# Shaping a minibinder for a YegP family protein

An arginine stands on one of the target's strands, just after a tyrosine and an isoleucine, offering both a positive charge and a long stem to lean against. The target is a YegP family protein from Apibacter, possibly a single domain of it, and the binder is a helical minibinder of 73 residues.

Target sequence: MKHSNNIEKFYFEIYKDEDDVSSSNDRFYFKLKDEDGNSYIRSRPHIHKTNCLKELKSVLRNSKNRERFIIEQPFDNTWRVYLKAGNGEKIANSPCFGTEKDAKNFIKDLKSLSLETLVIDKTE

Starting binder: GKEEMKKKLKKLKRPVKKLWDIMDEVGNIIEELYEELGLDEESFKELKKLHREIVSPISDIDGAIGWSLEALQ

Folding the sequences together gives this model.
């Protein structure tokens, strides 16, 4: 059972991480956010927005397959979720969780994502 | 304090982005070797595997920096 009335609360936001020195270092990312502004997953950096959008579509396809989610423990009491594409590349990552249980529950929450999840392009 | 940590994390982003750019160029050249110059399939698969193994920890570092900066806002 899903908690609260946040069943379809998630949306993707495309943004440009701007460098304060040179725009040649700017990168496009996407992140998954809820309506309260909390971030749940984040993409790899992309020089070109078209590649960022292609990878977002890959996340939508791969998020339907539980086997593509990987939980890693880089430190004690620190757990991070990754999503992999079919070629084995990590295409998205999560914030840290304090327990493995929280990371597993996070993956369950992502199963409620729709392939028609809203995408807001903050770059234009 | 928090402001000094934010400055160091932002400073760290630049060399990490440079590593990413270098590996993107490496990946493009590997693809060119296969698609345009006829590198054999076995060599191509090996280069792609090694490339992915190098890129993965760079991506992890970028992600960790991004989340750490978000936590400090």
């Amino acid at each position: 059972m899903k908690h609260s009335n946040n069943i379809e609360k998630f949306y993707f936001e495309i943004y440009k991480d701007e460098d304060d020195v040179s725009s040649s270092n700017d990168r496009f990312y996407f992140k998954l956010k809820d309506e309260d502004g909390n971030s749940y997953i984040r993409s790899r950096p992309h020089i070109h927005k078209t590649n960022c959008l292609k990878e977002l579509k890959s996340v939508l396809r791969n998020s339907k397959n539980r086997e593509r989610f990987i939980i890693e423990q880089p430190f004690d009491n620190t757990w991070r979720v990754y999503l992999k594409a079919g070629n084995g590349e990590k295409i998205a990552n999560s914030p840290c969780f304090g327990t493995e249980k929280d990371a597993k529950n996070f993956i369950k929450d992502l199963k409620s994502l729709s392939l028609e999840t809203l995408v807001i392009d903050k770059t234009e | 304090g928090k402001e000094e940590m934010k400055k160091k994390l932002k400073k760290l982003k630049r060399p990490v982005k440079k590593l990413w750019d270098i590996m993107d160029e490496v990946g493009n050249i590997i693809e060119e070797l296969y698609e345009e110059l006829g590198l054999d399939e076995e060599s191509f698969k090996e280069l792609k595997k090694l490339h992915r193994e190098i890129v993965s920890p760079i991506s992890d570092i970028d992600g960790a920096i991004g989340w750490s900066l978000e936590a400090l806002q």

All structures and outcomes here are computed, and none has been measured in an experiment. Each trial makes one or more swaps in the parent sequence, the best binder so far, and only an improvement is carried forward. The starting binder has no reliably predicted position on the target.

## The second helix and the target's strands

Is the Glu70Tyr variant predicted to bind the target less or more avidly than the parent sequence? Less avidly. The swap trades an acid on the binder's second helix for an aromatic ring. Neither version settles into a dependable pose, so no contact explains the decline.

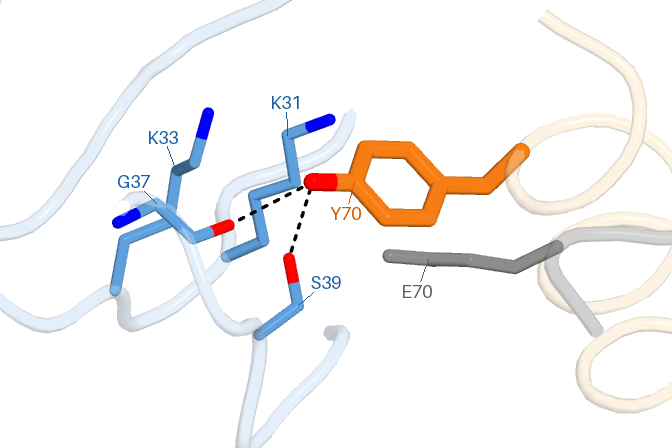
Glu70Tyr with target Lys31, Lys33 and Ser39, showing the old side chain in gray, the new one in orange and target residues in blue. The close-ups each come from a single predicted structure, whose polar contacts are dashed; the description keeps to bonds found in a majority of the models.

Does predicted binding get worse or better with Asp60Glu? Most likely neither. This second-helix side chain keeps its negative charge and grows by one carbon, and the binder's placement remains uncertain.

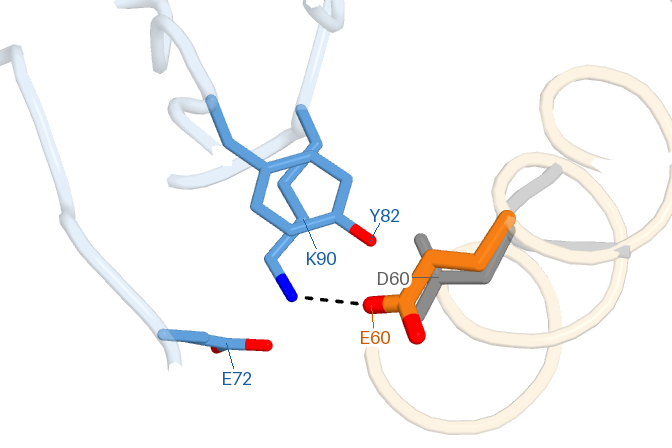
Asp60Glu with target Glu72, Tyr82 and Lys90.

Is the Ser59Asp/Gly63Asn variant predicted to be the better binder? No, it is predicted to be worse. The pair adds charge and bulk at two small residues a turn apart on the second helix. With no trustworthy pose before or after, the cause stays open, and either swap could be responsible.

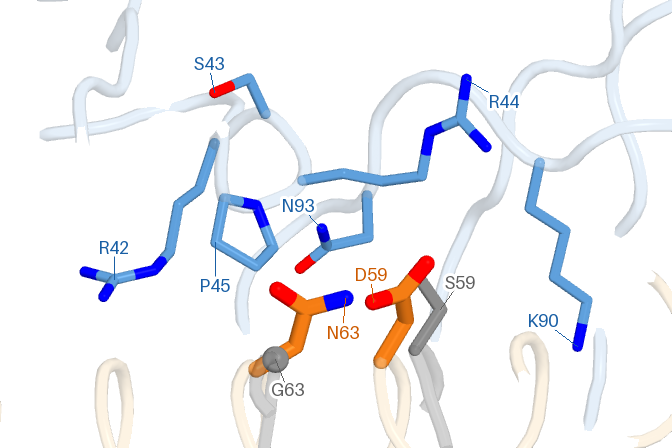
Ser59Asp/Gly63Asn with target Arg42, Arg44, Pro45 and Asn93.

Does Gly63Ala/Glu70Arg leave predicted binding intact? No, it impairs it. Alanine usually suits a helix better than glycine does, while arginine reverses the charge at binder position 70. The complex is still too uncertain to explain the loss or to separate the two swaps.

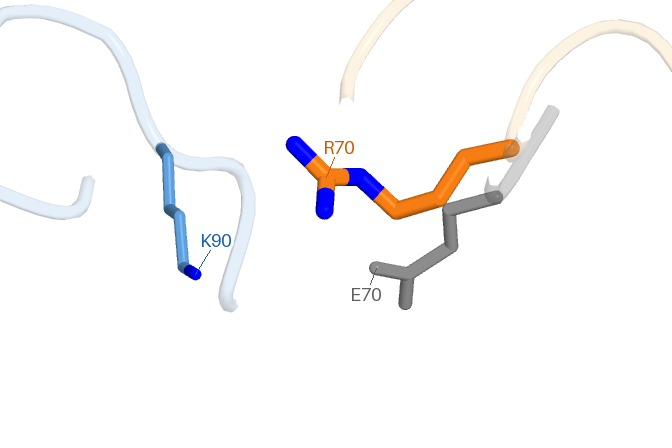
Glu70Arg with target Lys90, with the old binder laid onto the new pose.

## The first helix and the target's loops

True or false: Arg14Lys would boost the binder's predicted affinity. False; it stays about level. One long, positive side chain replaces another on the first helix, and neither can be assigned a partner on the target.

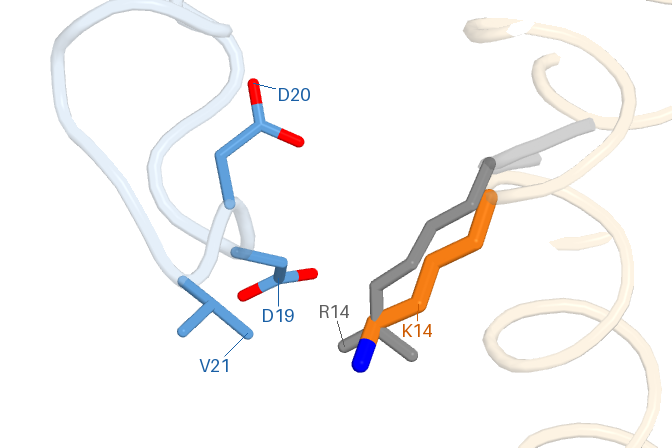
Arg14Lys with target Asp19, Asp20 and Val21.

Briefly, what does Arg52Leu/Asp60Ala do to predicted binding? Little or nothing. Removing these two charges from the second helix does yield a pose that can be read: binder Leu52 rests against target Gly88 and Glu89, and Ala60 grazes target Tyr82. Those contacts bring no clear gain, so the parent sequence stays.

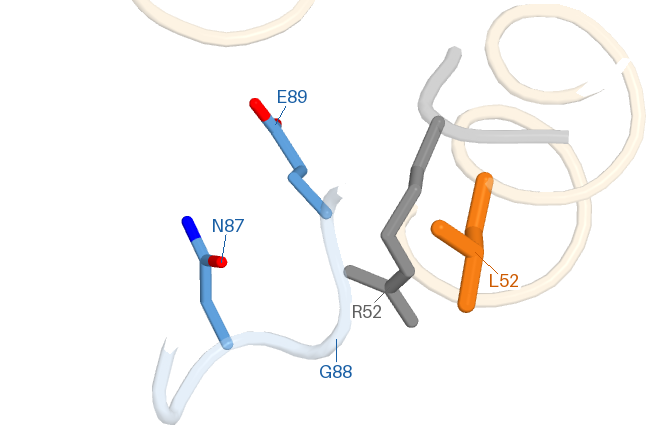
Arg52Leu with target Asn87, Gly88 and Glu89.

Is the Arg14Pro variant expected to bind less or more avidly? About equally avidly. Proline removes a charge and tends to disturb a helix, but the binder is poorly placed both with and without it. This says little about what a well-seated binder would tolerate.

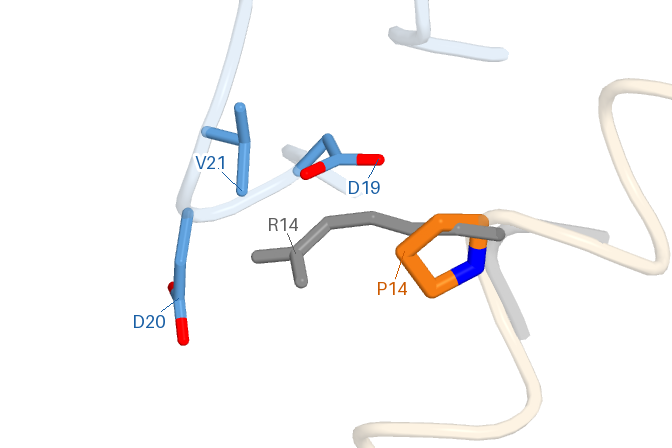
Arg14Pro with target Asp19, Asp20 and Val21.

Does predicted binding get worse or better with Trp20Leu? Better, most likely. With tryptophan at this first-helix position the binder has no settled pose; with leucine it does, and Leu20 nestles against the target's loop residues Arg27 and Pro45. A compact nonpolar side chain plausibly fits against the arginine stem and proline ring where the broad indole of tryptophan does not. This variant becomes the parent sequence.

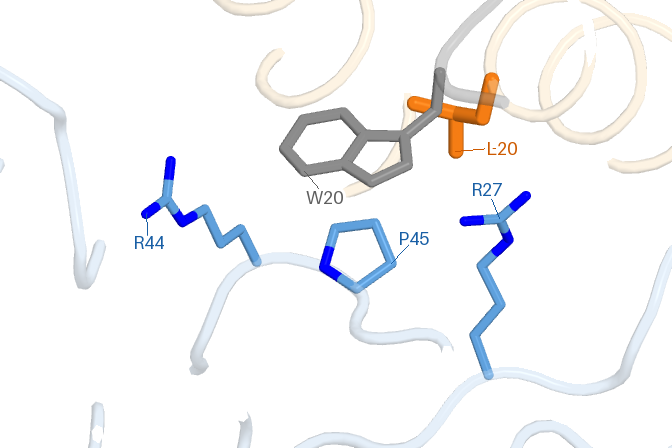
Trp20Leu with target Arg27, Arg44 and Pro45.

## Around target Arg27, Tyr29 and Arg42

Is Lys18Ser/Asp62Ser predicted to make the better binder? No, a far worse one. In the parent sequence, Lys18 on the first helix has no steady partner. Asp62 on the second hydrogen-bonds to target Tyr29 and lies against that ring and Pro45, despite sitting near the like charge of target Asp17. The variant loses its defined pose. Removing Asp62 is the likelier cause, although the paired swaps cannot establish that.

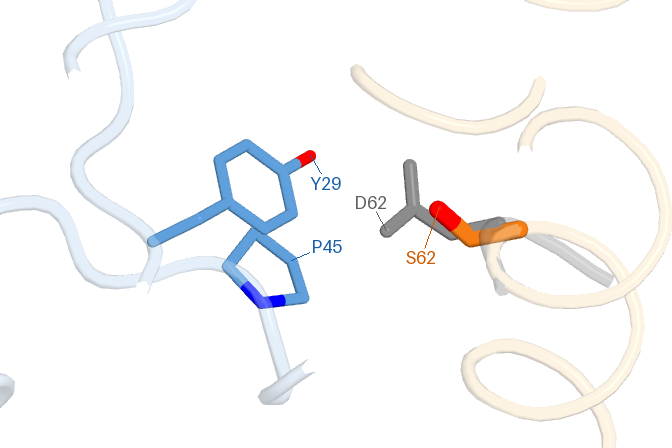
Asp62Ser with target Tyr29 and Pro45.

Does Asp24Glu/Gly66Pro leave predicted binding intact? No, it impairs it severely. Binder Asp24, on the first helix, forms a salt bridge with target Arg27 and touches Ile47, while Gly66, on the second, only brushes target Arg42. After the swaps, the binder has no reliable placement. Proline may distort the second helix, or the longer acid may fit poorly beside Arg27, or both.

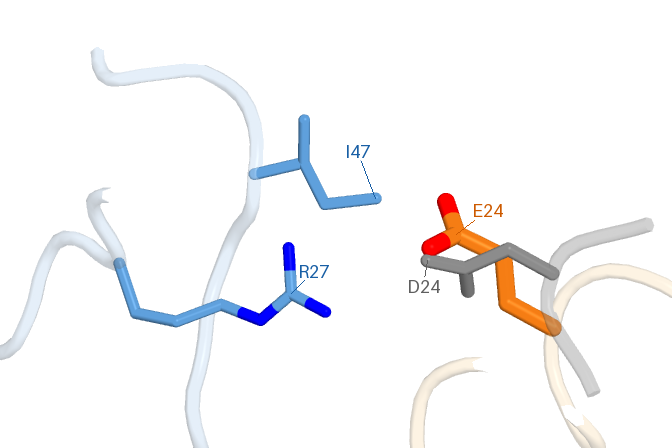
Asp24Glu with target Arg27 and Ile47.

True or false: Trp67Met would raise predicted affinity. False; it falls sharply. Binder Trp67, on the second helix, lies against the target stretch from Ser39 to Arg42 and against Ser94 and Pro95. It also hydrogen-bonds to target Asn93 and the backbone of Ser94. Methionine is nonpolar but has neither the flat ring nor its hydrogen-bond donor, which probably explains why the pose is lost.

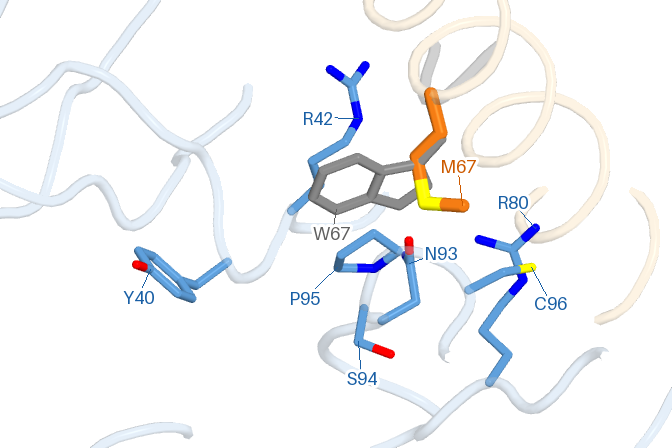
Trp67Met with target Tyr40, Arg42, Asn93, Ser94 and Pro95, with the variant laid onto the earlier design's pose.

What does Leu20Asn do to predicted binding? It impairs it. Binder Leu20 leans on target Arg27 and Pro45, whereas the asparagine variant finds no dependable position. The two side chains are similar in size, which suggests that this spot needs nonpolar character as well as modest bulk.

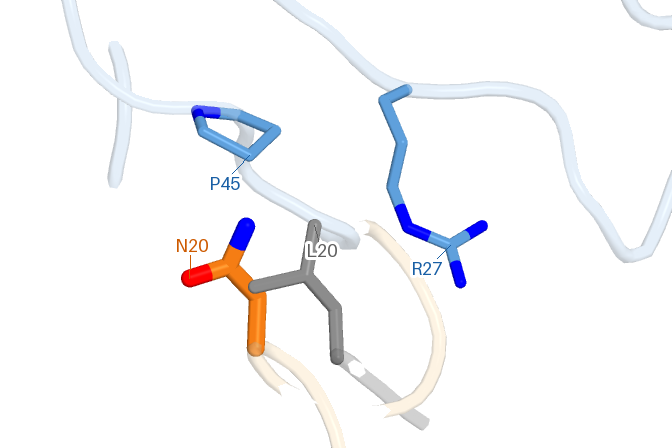
Leu20Asn with target Arg27 and Pro45.

## The Glu89–Lys90 loop and the Pro45 region

Is the Arg52Gln variant predicted to bind less or more avidly? About equally avidly. Binder Arg52 lies alongside target Glu89, and glutamine keeps that contact. A positive charge seems dispensable here in this parent sequence, which remains unchanged.

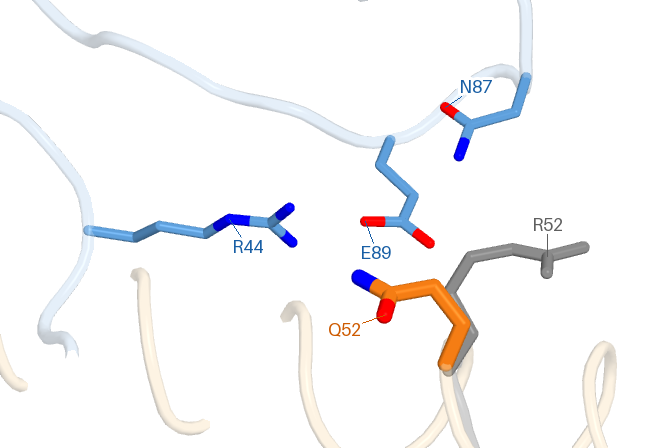
Arg52Gln with target Arg44, Asn87 and Glu89.

Does predicted binding get worse or better with Ser59Asn/Asp60Glu? Better, most likely. Binder Ser59 only skims target Arg44 and Pro45, and the larger asparagine settles against both. Glu60 keeps the contact with target Tyr82 and the salt bridge to Lys90 that aspartate made, though it comes near the like charge of target Glu72. Elsewhere, binder Leu20 loses touch with target Arg27.

The fuller contact at position 59 is a plausible source of the gain. However, Asp60Glu was tried alone only in the poorly placed starting binder, so neither swap can take sole credit. Both enter the parent sequence.

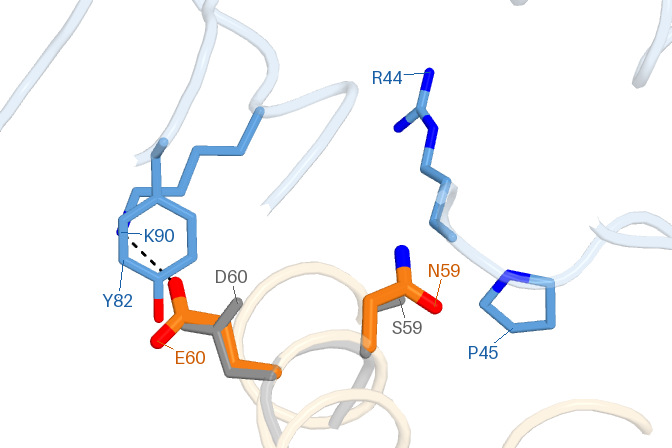
Ser59Asn/Asp60Glu with target Arg44, Pro45, Tyr82 and Lys90.

Is the Leu20Asp variant predicted to be the better binder? No, it is predicted to be far worse. Aspartate gives up leucine's contact with target Pro45 and forms a salt bridge with Arg27. Meanwhile, binder Asp24 loses its own bridge to Arg27, and binder Asn59 leaves Pro45. Binder Lys17 loses its bridge to target Asp26 and moves against Arg27. The new charge pair appears to cost more than it supplies, and like asparagine, aspartate is a poor stand-in for a nonpolar side chain.

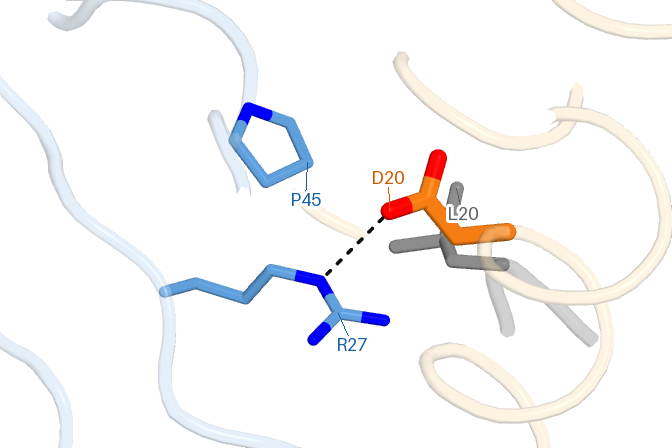
Leu20Asp with target Arg27 and Pro45.

Does Lys10Met/Glu60Tyr leave predicted binding intact? No, it weakens it. On the first helix, Lys10 just reaches target Asp19, and methionine has no steady contact. Tyr60 still meets target Tyr82 and removes the like-charge pairing with Glu72, but it gives up the salt bridge to Lys90. Binder Leu20 gains a backbone hydrogen bond to target Arg27. The lost bridge may outweigh these benefits, though the swap at position 10 could also contribute.

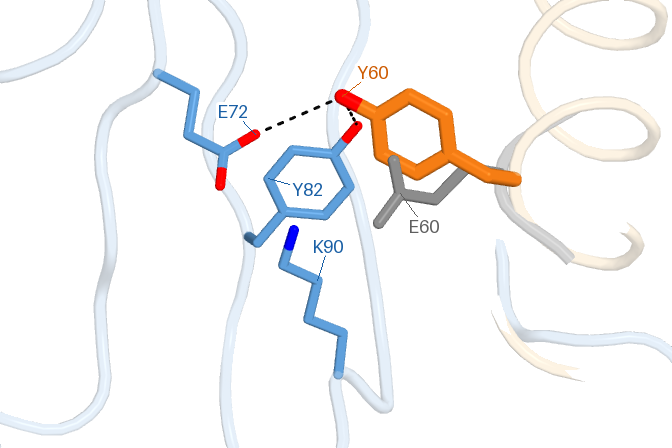
Glu60Tyr with target Glu72, Tyr82 and Lys90.

## Arg27 and the surface from Ser39 to Arg42

True or false: Asp21Val/Glu70Leu would boost predicted affinity. False; it drops steeply. Binder Asp21, on the first helix, forms a salt bridge with target Arg27, and Glu70 hydrogen-bonds to target Ser39. Nonpolar replacements can make neither interaction, and the binder no longer has a clear pose. How much each swap costs is unknown.

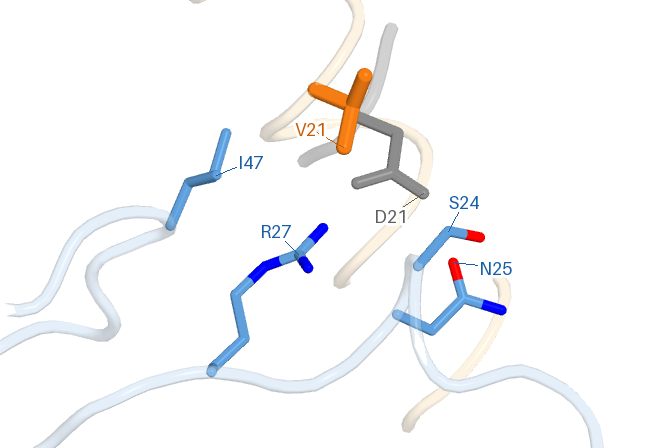
Asp21Val with target Asn25, Arg27 and Ile47.

And Gly66Phe: what does it do to predicted binding? It improves it. Glycine has no side chain and makes only glancing contact with target Arg42, while phenylalanine lies against it. Aromatic rings pair well with arginine, and this one probably fills space that glycine left empty. Binder Trp67 also gains close contact with target Asn93, while Glu70 loses its hydrogen bond to Ser39, so that bond appears dispensable here. The swap joins the parent sequence.

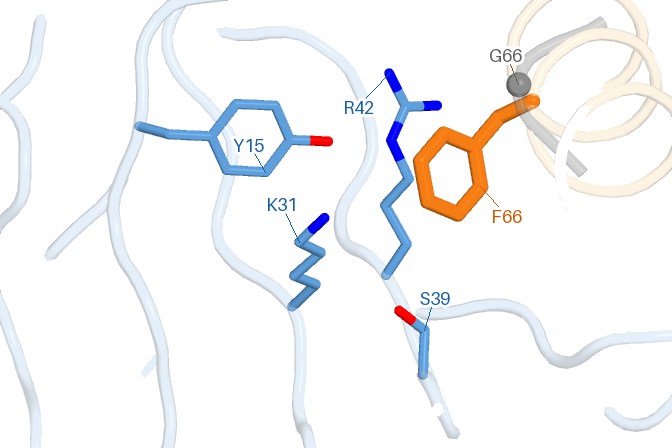
Gly66Phe with target Tyr15, Lys31, Ser39 and Arg42.

Is the Trp67Val variant predicted to bind less or more avidly? Far less avidly. Binder Trp67 spans the target segments Ser39 to Arg42 and Asn93 to Pro95, with hydrogen bonds to Asn93 and the Ser94 backbone. Valine is too short to cover that surface and has no side-chain donor, and the pose becomes uncertain even with Phe66 next door. As with methionine, nonpolar character alone seems insufficient.

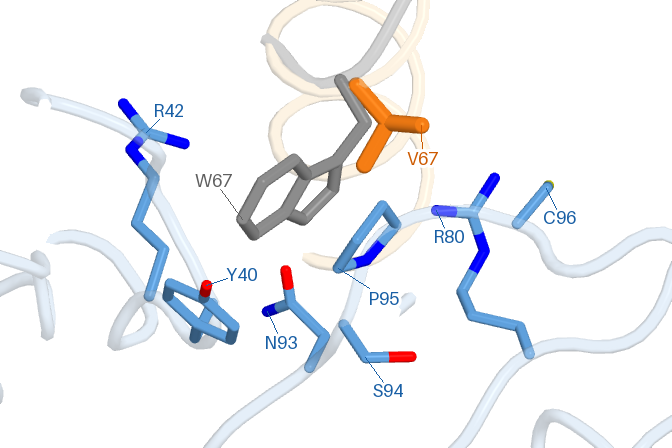
Trp67Val with target Tyr40, Arg42, Asn93, Ser94 and Pro95, with the variant laid onto the earlier design's pose.

## The whole interface

The best design carries Trp20Leu/Ser59Asn/Asp60Glu/Gly66Phe. It is predicted to bind far better than the starting binder, with a well-defined interface.

Final binder: GKEEMKKKLKKLKRPVKKLLDIMDEVGNIIEELYEELGLDEESFKELKKLHREIVSPINEIDGAIFWSLEALQ

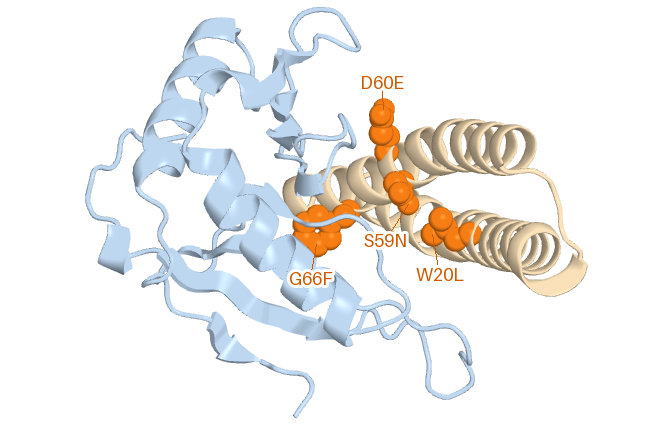
The final complex, with the target in pale blue, the binder in pale orange and the side chains that differ from the start as orange spheres.

On the second helix, the predictions favor two neighbouring aromatic residues. Trp67 supplies a broad ring and hydrogen bonding between the target's Ser39 to Arg42 and Asn93 to Pro95 segments, and Phe66 lies against target Arg42. Around target Pro45, they favor a medium-sized nonpolar residue, leucine, at binder position 20. Asn59 also meets that proline and is favored together with Glu60, which pairs with target Lys90 and rests on Tyr82.

Charged residues complete the modelled interface. Binder Asp21 and Asp24 pair with target Arg27, while Asp62 hydrogen-bonds to target Tyr29 and now forms a salt bridge with Arg42. These acids look worth keeping, although each was changed only alongside another swap. Binder Lys13 and Lys17 meet target Asp19 and Asp26, respectively. Arg52 ends up bridging to target Glu89, though glutamine served about as well in an earlier parent sequence.

The predictions argue against replacing Trp67 with a smaller side chain and against tryptophan, asparagine or aspartate at position 20. Less directly, they discourage proline at position 66 and removing the acids that face target Arg27, Arg42 and Lys90. They favor adding a contact where the surrounding ones can largely stay in place.